# Editing a minibinder against a CopG-like protein

The starting design was a 93-residue minibinder directed at a CopG-like ribbon-helix-helix domain-containing protein from the TACK group.

Target sequence: MKRVEVYLSDEQYEKWKQKAESEGMSVSSFVKKAVESAFSNGFVGKKDEMIAKLEERVSDLEYELDLVMFALDKVDNALKKLNRGEKLELNDFVYSTDEGK

Starting binder sequence: MSETERHLIEAIRILTEYIRSLPPSRTKEKKAYALIGKRLAYQLSKQGGADEETVRRLIERFDEFLRSRDPKDYDRLLDAIFDEIDRILEKSN

Here is the predicted structure of the unmutated complex.
Amino acid sequence: MKRVEVYLSDEQYEKWKQKAESEGMSVSSFVKKAVESAFSNGFVGKKDEMIAKLEERVSDLEYELDLVMFALDKVDNALKKLNRGEKLELNDFVYSTDEGK
Amino acid sequence: MSETERHLIEAIRILTEYIRSLPPSRTKEKKAYALIGKRLAYQLSKQGGADEETVRRLIERFDEFLRSRDPKDYDRLLDAIFDEIDRILEKSN
């Protein structure tokens, strides 16, 4: 059995102790578990990376939804014009900011 | 082909030309206009006058453009859309 030593400030030790107690384990067991988790996840937490990727995917989905809603509105209006026998024009579909309108 | 169908295919063509004219960095706008083009192509298929298989392929070409994540592919994908538009116009004669 091998021993590993780390130097902690009193404040750091109390933080680690309080966290270990909240998990129902000794400080030694807590530290060992955290280090073993790092081998599985790396020093930058895999959960943090997964959360960032999920947030990016949610942002992409919101963007895609906005595109769908915009397109549906433009198509609905175009169909009304067609029912009136009117010709469709590019301005019927473009963003108002593209045309300054 | 009916007058309504001619208006639809002309609008699809004009939109596709506009998509190509935009700078490659304006991917949001290109995708928005492609969604509109796809929906107009779906309406064209419901009219029933144009060749069914060609209109189906046109819709799929719009889907391929919409799924693309690399702007370097856009010109090739837009060319595929134009090819189907041209086939629809040729077969309507």

All structures and binding effects described here came from calculation rather than experiment.

The binder met the target with two helices. Helix 1, from His7 to Tyr18, lay against target Leu82 and the stretch from Lys87 to Val94. Helix 2, from Lys28 to Gln43, followed a long target helix from Tyr63 to Leu79 and also reached target residues 93 to 95. Each mutant was compared with the baseline, meaning the best design up to that point. All edits were in the binder.

## The two helices and the loop between them

Y33M, in helix 2, left predicted binding about the same. Tyr33 had rested against target Val94 and hydrogen-bonded to the backbone of target Tyr95. Methionine kept the nonpolar contact but lost the bond, which therefore seemed dispensable in this setting. The starting design remained the baseline.

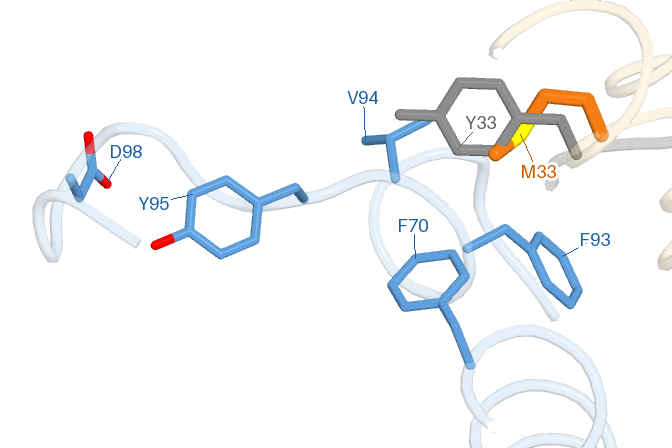
Y33M beside target Phe70, Phe93, Val94, Tyr95 and Asp98, with the old side chain gray, the new one orange and target residues blue, as in all the close-ups. These views use one predicted model apiece and draw its polar contacts as dashes; the text follows the consensus of the predictions, so the two can differ.

T4L and L8I in helix 1, together with R39Q in helix 2, were expected to reduce affinity. Thr4 had grazed target Leu82, Leu8 had leaned against it, and Arg39 had lain along target Val75. The mutant could not be placed reliably on the target, so its new contacts were unknown and no single edit could be blamed. It was set aside.

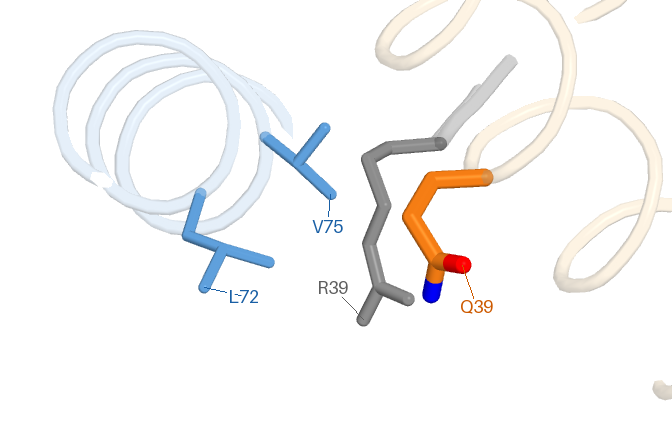
R39Q with target Leu72 and Val75.

With L22M, in the loop between the helices, predicted binding was stronger. Leu22 had made no consistent contact with the target, and methionine only brushed target Asp98. So faint a contact did not explain the gain. This mutant became the baseline.

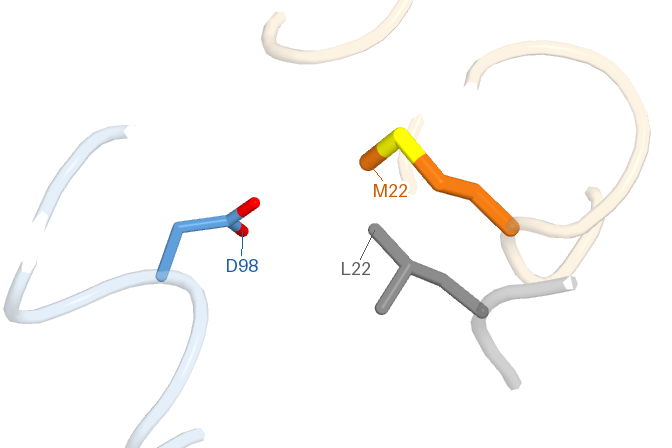
L22M near target Asp98.

L15R, in helix 1, was expected to reduce affinity sharply. Leu15 had sat against the ring of target Phe93, and with arginine no dependable bound arrangement emerged. A likely reason was the cost of putting a charged group, which needs water or polar partners, into a nonpolar contact. Leu15 stayed.

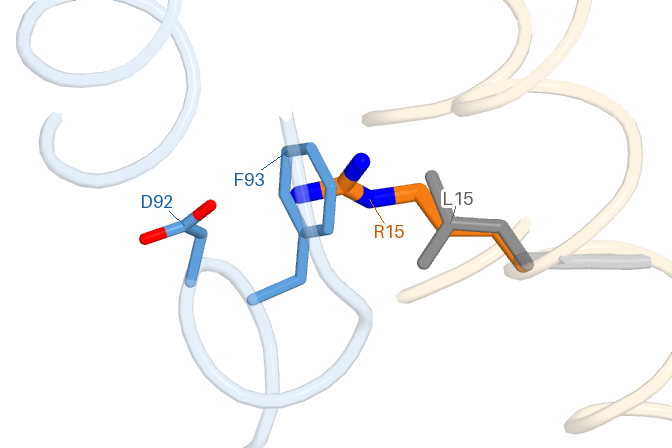
L15R overlaid on the earlier design's pose, with target Asp92 and Phe93.

## Helix 2 and its neighbours

K28M, near the start of helix 2, weakened predicted binding. In the baseline, Lys28 formed a salt bridge with target Asp60 and lay against target Tyr63 and Glu64. Methionine kept the latter contacts and added target Leu67, but the bridge was gone, as was another between binder Arg26 and target Asp98. This mutant could not show whether either loss caused the decline, and it was dropped.

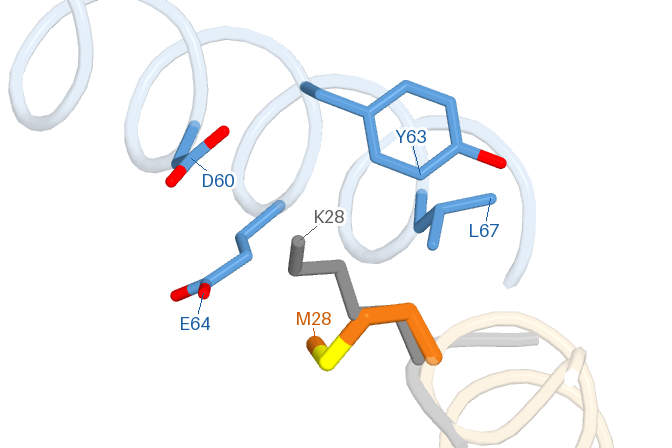
K28M among target Asp60, Tyr63, Glu64 and Leu67.

Predicted binding was much weaker with I36D, in the middle of helix 2. Ile36 had nestled among target Ala71, Lys74, Val75 and Phe93, and the mutant had no trustworthy placement. Despite the nearby lysine, these surroundings were mostly hydrophobic, and a short, charged aspartate probably could neither fill the space nor stay hydrated. The edit was rejected.

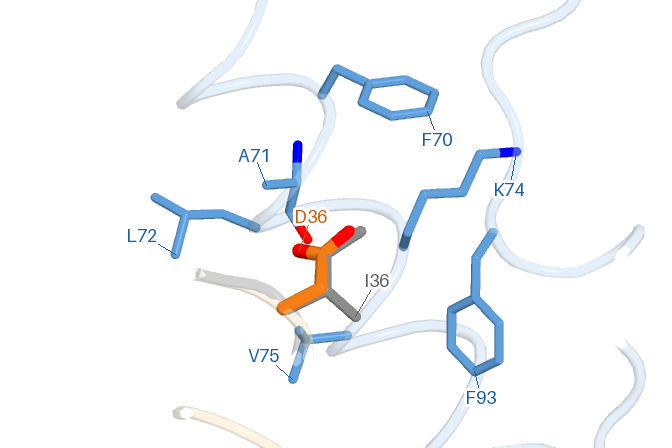
I36D overlaid on the earlier design's pose, with target Phe70, Ala71, Leu72, Lys74, Val75 and Phe93.

L40V, one turn further along, was also expected to reduce affinity greatly. Leu40 had touched target Phe93, whereas the valine mutant's position on the target was uncertain. Valine is nonpolar too, but it is shorter and branches next to the backbone, so it may have fallen short of the ring or suited the helix less well. Leu40 was retained.

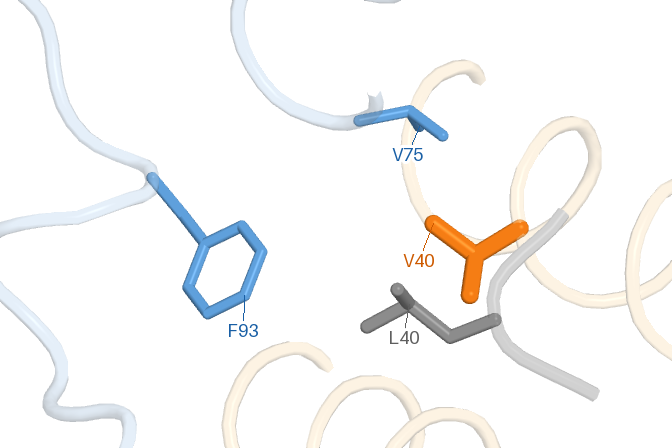
L40V with target Val75 and Phe93.

L15R and Y18H in helix 1, combined with E29L in helix 2, made predicted binding far weaker. In the baseline, Leu15 met target Phe93, Tyr18 covered target Leu90 and Val94 while hydrogen-bonding to Asp98, and Glu29 lay against target Tyr63 and hydrogen-bonded to it. No reliable complex was obtained. Since L15R alone had caused a similar predicted loss, the result said little about the other edits, and none was kept.

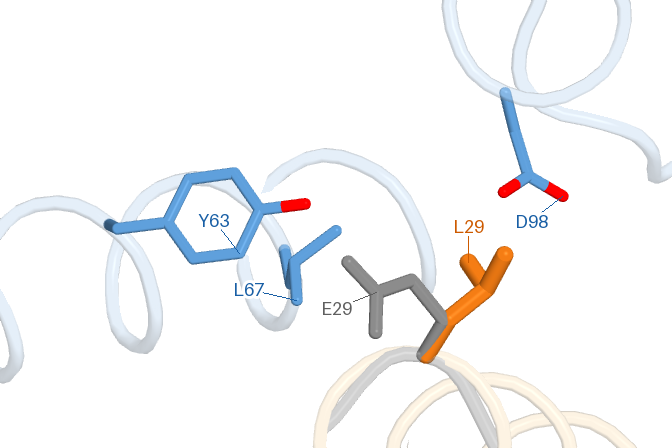
E29L overlaid on the earlier design's pose, with target Tyr63, Leu67 and Asp98.

K28P was expected to leave affinity essentially unchanged. Proline stayed against target Tyr63 and Glu64 but could not form lysine's salt bridge with Asp60. Losing that bridge was thus unlikely to be the whole explanation for K28M. Proline is often tolerated in the first turn of a helix, which may have helped here. The baseline kept Lys28.

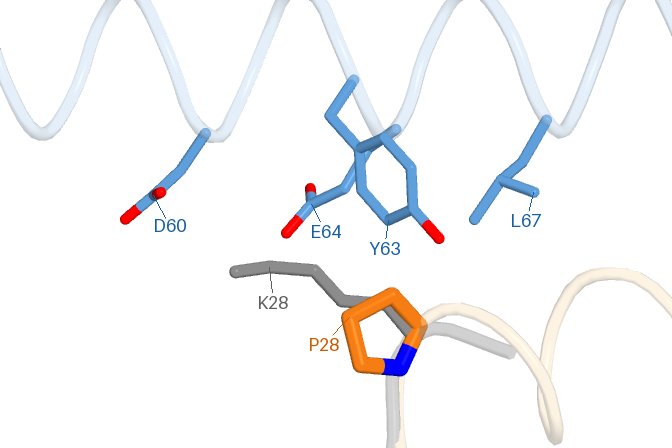
K28P among target Asp60, Tyr63, Glu64 and Leu67.

With I36M, predicted binding was much stronger. Methionine preserved the contacts with target Ala71, Lys74, Val75 and Phe93, and also reached Phe70, which isoleucine had touched in the starting design but not in the current baseline. Binder Arg39 gained a contact with target Leu72 as well. Taken with I36D, this suggested that the site preferred a long, flexible, nonpolar chain able to settle between the aromatic rings. The new baseline carried both L22M and I36M.

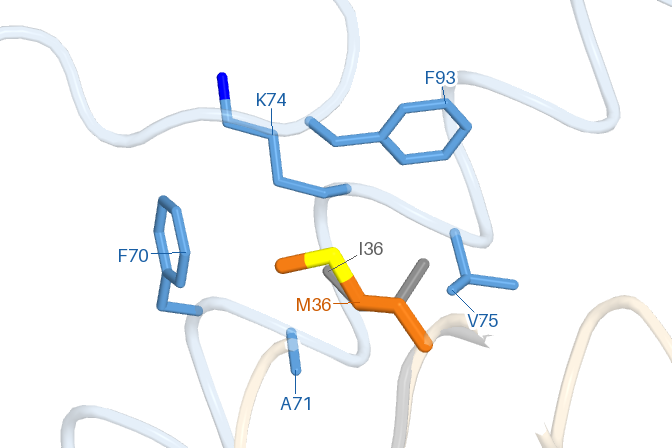
I36M among target Phe70, Ala71, Lys74, Val75 and Phe93.

## Around target Leu90 and Phe93, and the flanking contacts

I14L, in helix 1, made no appreciable difference to predicted binding. Ile14 had rested against target Leu90, and leucine did the same while also touching Glu89. The position apparently accepted either branching pattern, and the added contact brought no evident benefit. The baseline was unchanged.

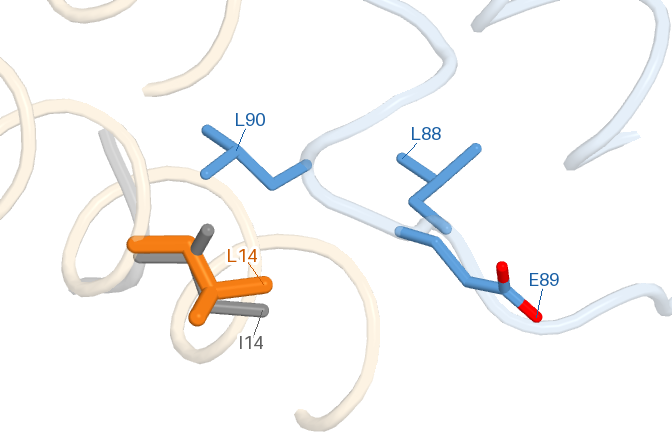
I14L beside target Leu88, Glu89 and Leu90.

At the next position, L15I was expected to reduce affinity. Both side chains contacted target Phe93, so the contacts alone did not account for the difference. Isoleucine's branch near the backbone may have fitted the ring or the helix less comfortably. The predicted loss was milder than with arginine, consistent with a need for nonpolar character first and leucine's shape second. Leu15 stayed.

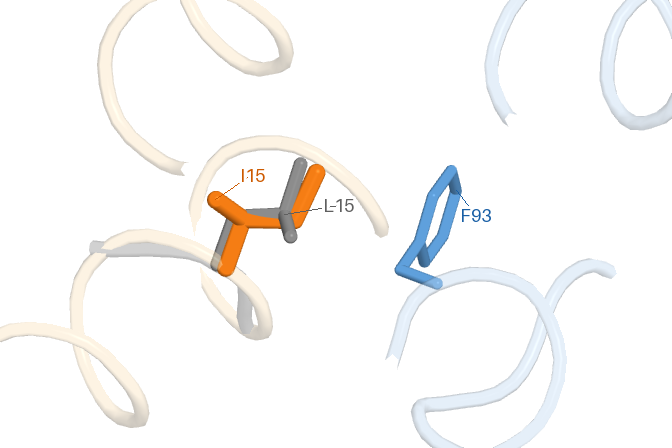
L15I next to target Phe93.

L8R in helix 1, with E29K and Q43R in helix 2, gave far weaker predicted binding. The original residues had contacted target Leu82, Tyr63 and Leu79, respectively, and the mutant could not be positioned with any certainty. Placing positive charges beside two leucines and reversing the charge of a hydrogen-bond acceptor were all plausible liabilities, but their effects could not be separated. The mutant was discarded.

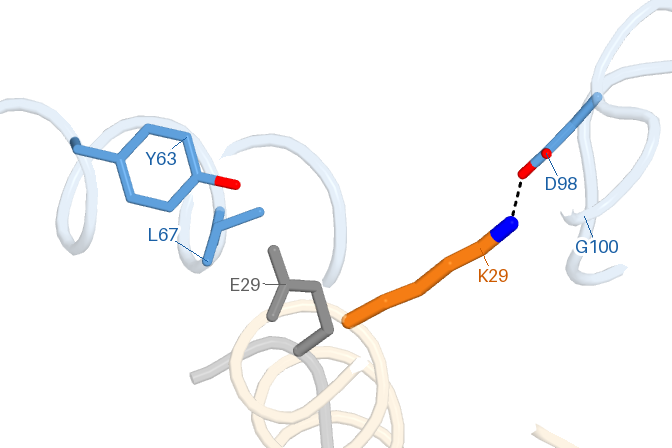
E29K with target Tyr63, Leu67, Asp98 and Gly100.

L15R, now on the baseline containing Met36, was again expected to reduce affinity severely. Leucine's contact with target Phe93 gave way to a complex too uncertain to interpret. The change in helix 2 evidently did not compensate for a charge at this position, and the edit was not kept.

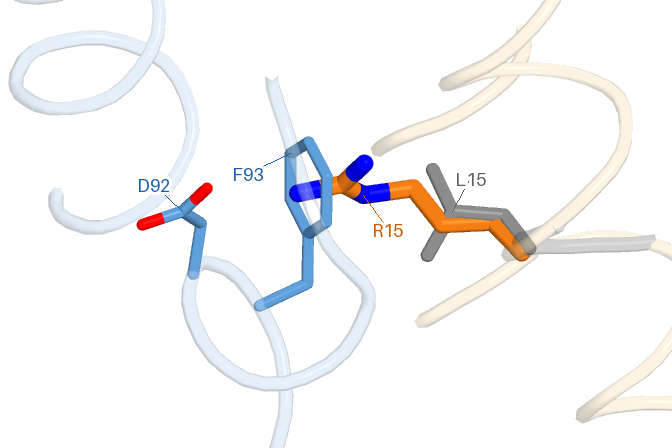
L15R superimposed on the earlier design's pose, beside target Asp92 and Phe93.

A11R and Y18L in helix 1, plus L35I in helix 2, greatly weakened predicted binding. Ala11 had fitted against target Leu88 and Phe93, Tyr18 against Leu90 and Val94, and Leu35 against Val68. No credible bound structure showed what replaced these contacts. A bulky, charged arginine in alanine's small space was a reasonable suspect, although that edit was never tested alone. The baseline held.

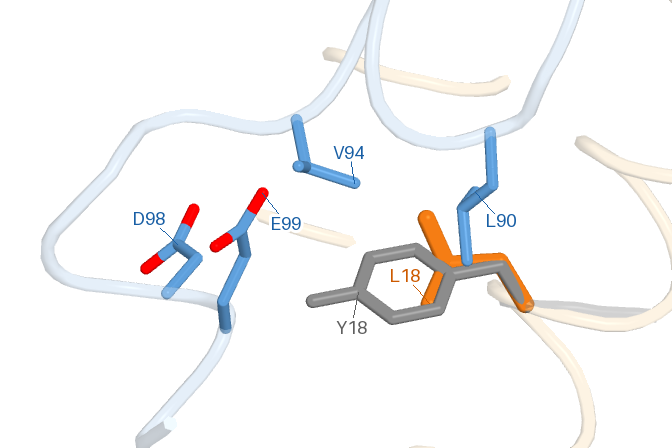
Y18L overlaid on the earlier design's pose, with target Leu90, Val94, Asp98 and Glu99.

## Along the target helix and the loop beyond it

L35F, R39Y and L40M, all in helix 2, were together expected to reduce affinity. Position 35 exchanged its contact with target Val68 for glancing ones with Ala71 and Leu72. Tyr39 kept target Val75 but traded Leu72 for Leu79, and Met40 touched Val75 instead of Phe93. Added hydrophobic bulk seemed to have rearranged the fit without improving it. The loss at Phe93 may have contributed, but the edits were not separated, and none was adopted.

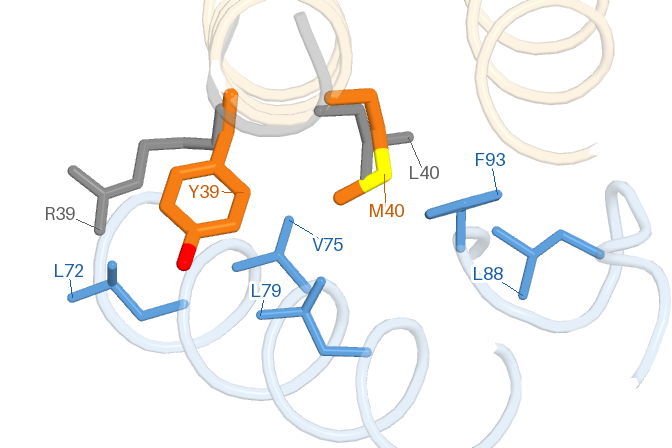
L40M and R39Y with target Leu72, Val75, Leu79, Leu88 and Phe93.

Predicted binding was weaker with A32I, also in helix 2. Ala32 had touched target Leu67, and isoleucine reached Val68 too. However, binder Glu29 lost both its hydrogen bond and its close contact with target Tyr63. The larger side chain may have nudged this end of the helix out of place, costing more than it gained. Ala32 was retained.

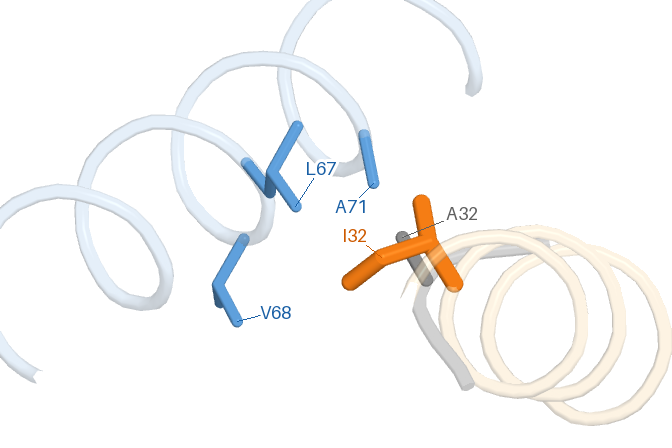
A32I beside target Leu67, Val68 and Ala71.

E29K on its own was expected to reduce affinity. Lysine lay against target Leu67, giving up glutamate's hydrogen bond and contact with Tyr63. Binder Tyr33 and Met36 picked up contacts with target Tyr95, but Met36 lost Phe70. As with A32I, the decline coincided with position 29 leaving Tyr63, suggesting that this pairing helped to seat helix 2. The baseline kept Glu29.

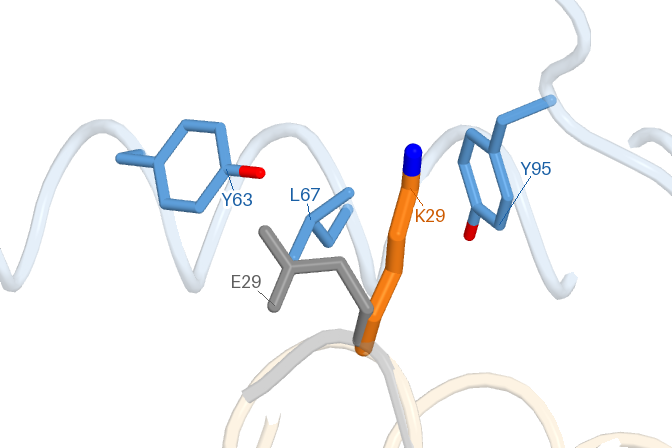
E29K beside target Tyr63, Leu67 and Tyr95.

H7Y and I14M in helix 1, with R26M in the connecting loop, were expected to enhance affinity. Tyr7 retained histidine's contacts with target Leu82 and Lys87 and added Glu86, perhaps because its larger ring covered more of the target loop. Met14 touched target Glu89 in place of Leu90. Arg26 had only skimmed target Asp98, and Met26 had no consistent partner. No one edit could be credited, and all three entered the baseline.

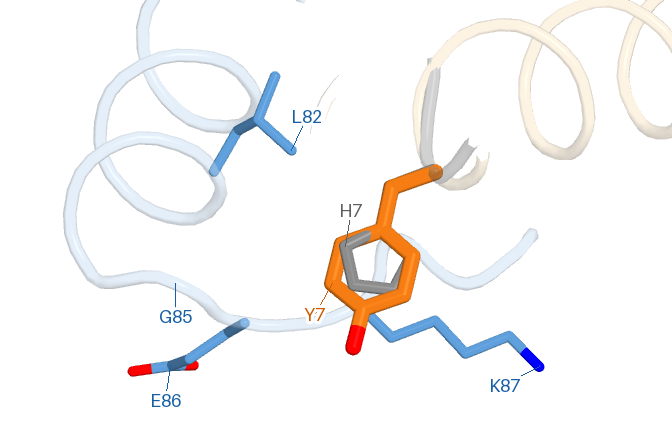
H7Y with target Leu82, Gly85, Glu86 and Lys87.

## The resulting interface

The best design carried H7Y, I14M, L22M, R26M and I36M. Its modelled interface was well defined, and its predicted binding was much stronger than that of the starting design.

Final binder sequence: MSETERYLIEAIRMLTEYIRSMPPSMTKEKKAYALMGKRLAYQLSKQGGADEETVRRLIERFDEFLRSRDPKDYDRLLDAIFDEIDRILEKSN

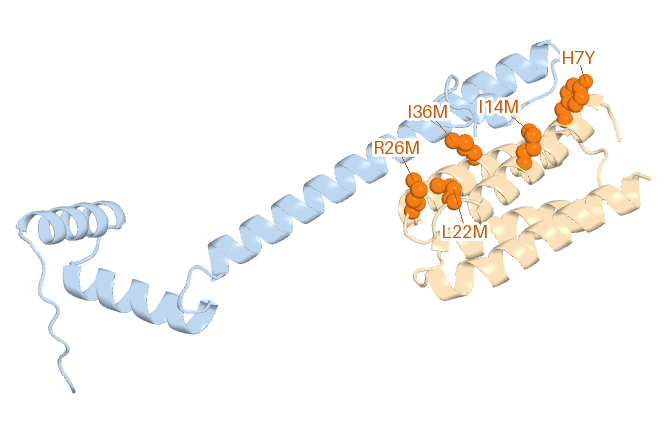
The whole final complex, with the target pale blue, the binder pale orange and side chains that differ from the start shown as orange spheres.

The predictions favored a hydrophobic centre around target Phe93, supplied by binder Ala11, Leu15, Met36 and Leu40. Single edits supported leucine at 15 and 40 and, most clearly, methionine at 36, where it spanned target Phe70, Ala71, Lys74, Val75 and Phe93. Toward the start of helix 2, they favored a small residue at 32 against target Leu67 and glutamate at 29 to hydrogen-bond with Tyr63. Position 28 accepted lysine or proline better than methionine, and methionine at 22 helped for reasons that remained unclear.

Positions 14 and 33 tolerated the nonpolar replacements tried. Support for Tyr7, Met14 and Met26, and for keeping Leu8, Ala11, Tyr18, Leu35, Arg39 and Gln43, came only from combined edits and was less certain. The predictions argued against a charge at 15 or 36, a side chain branched near the backbone at 15, 32 or 40, and extra contacts gained at the expense of the pairing between binder Glu29 and target Tyr63.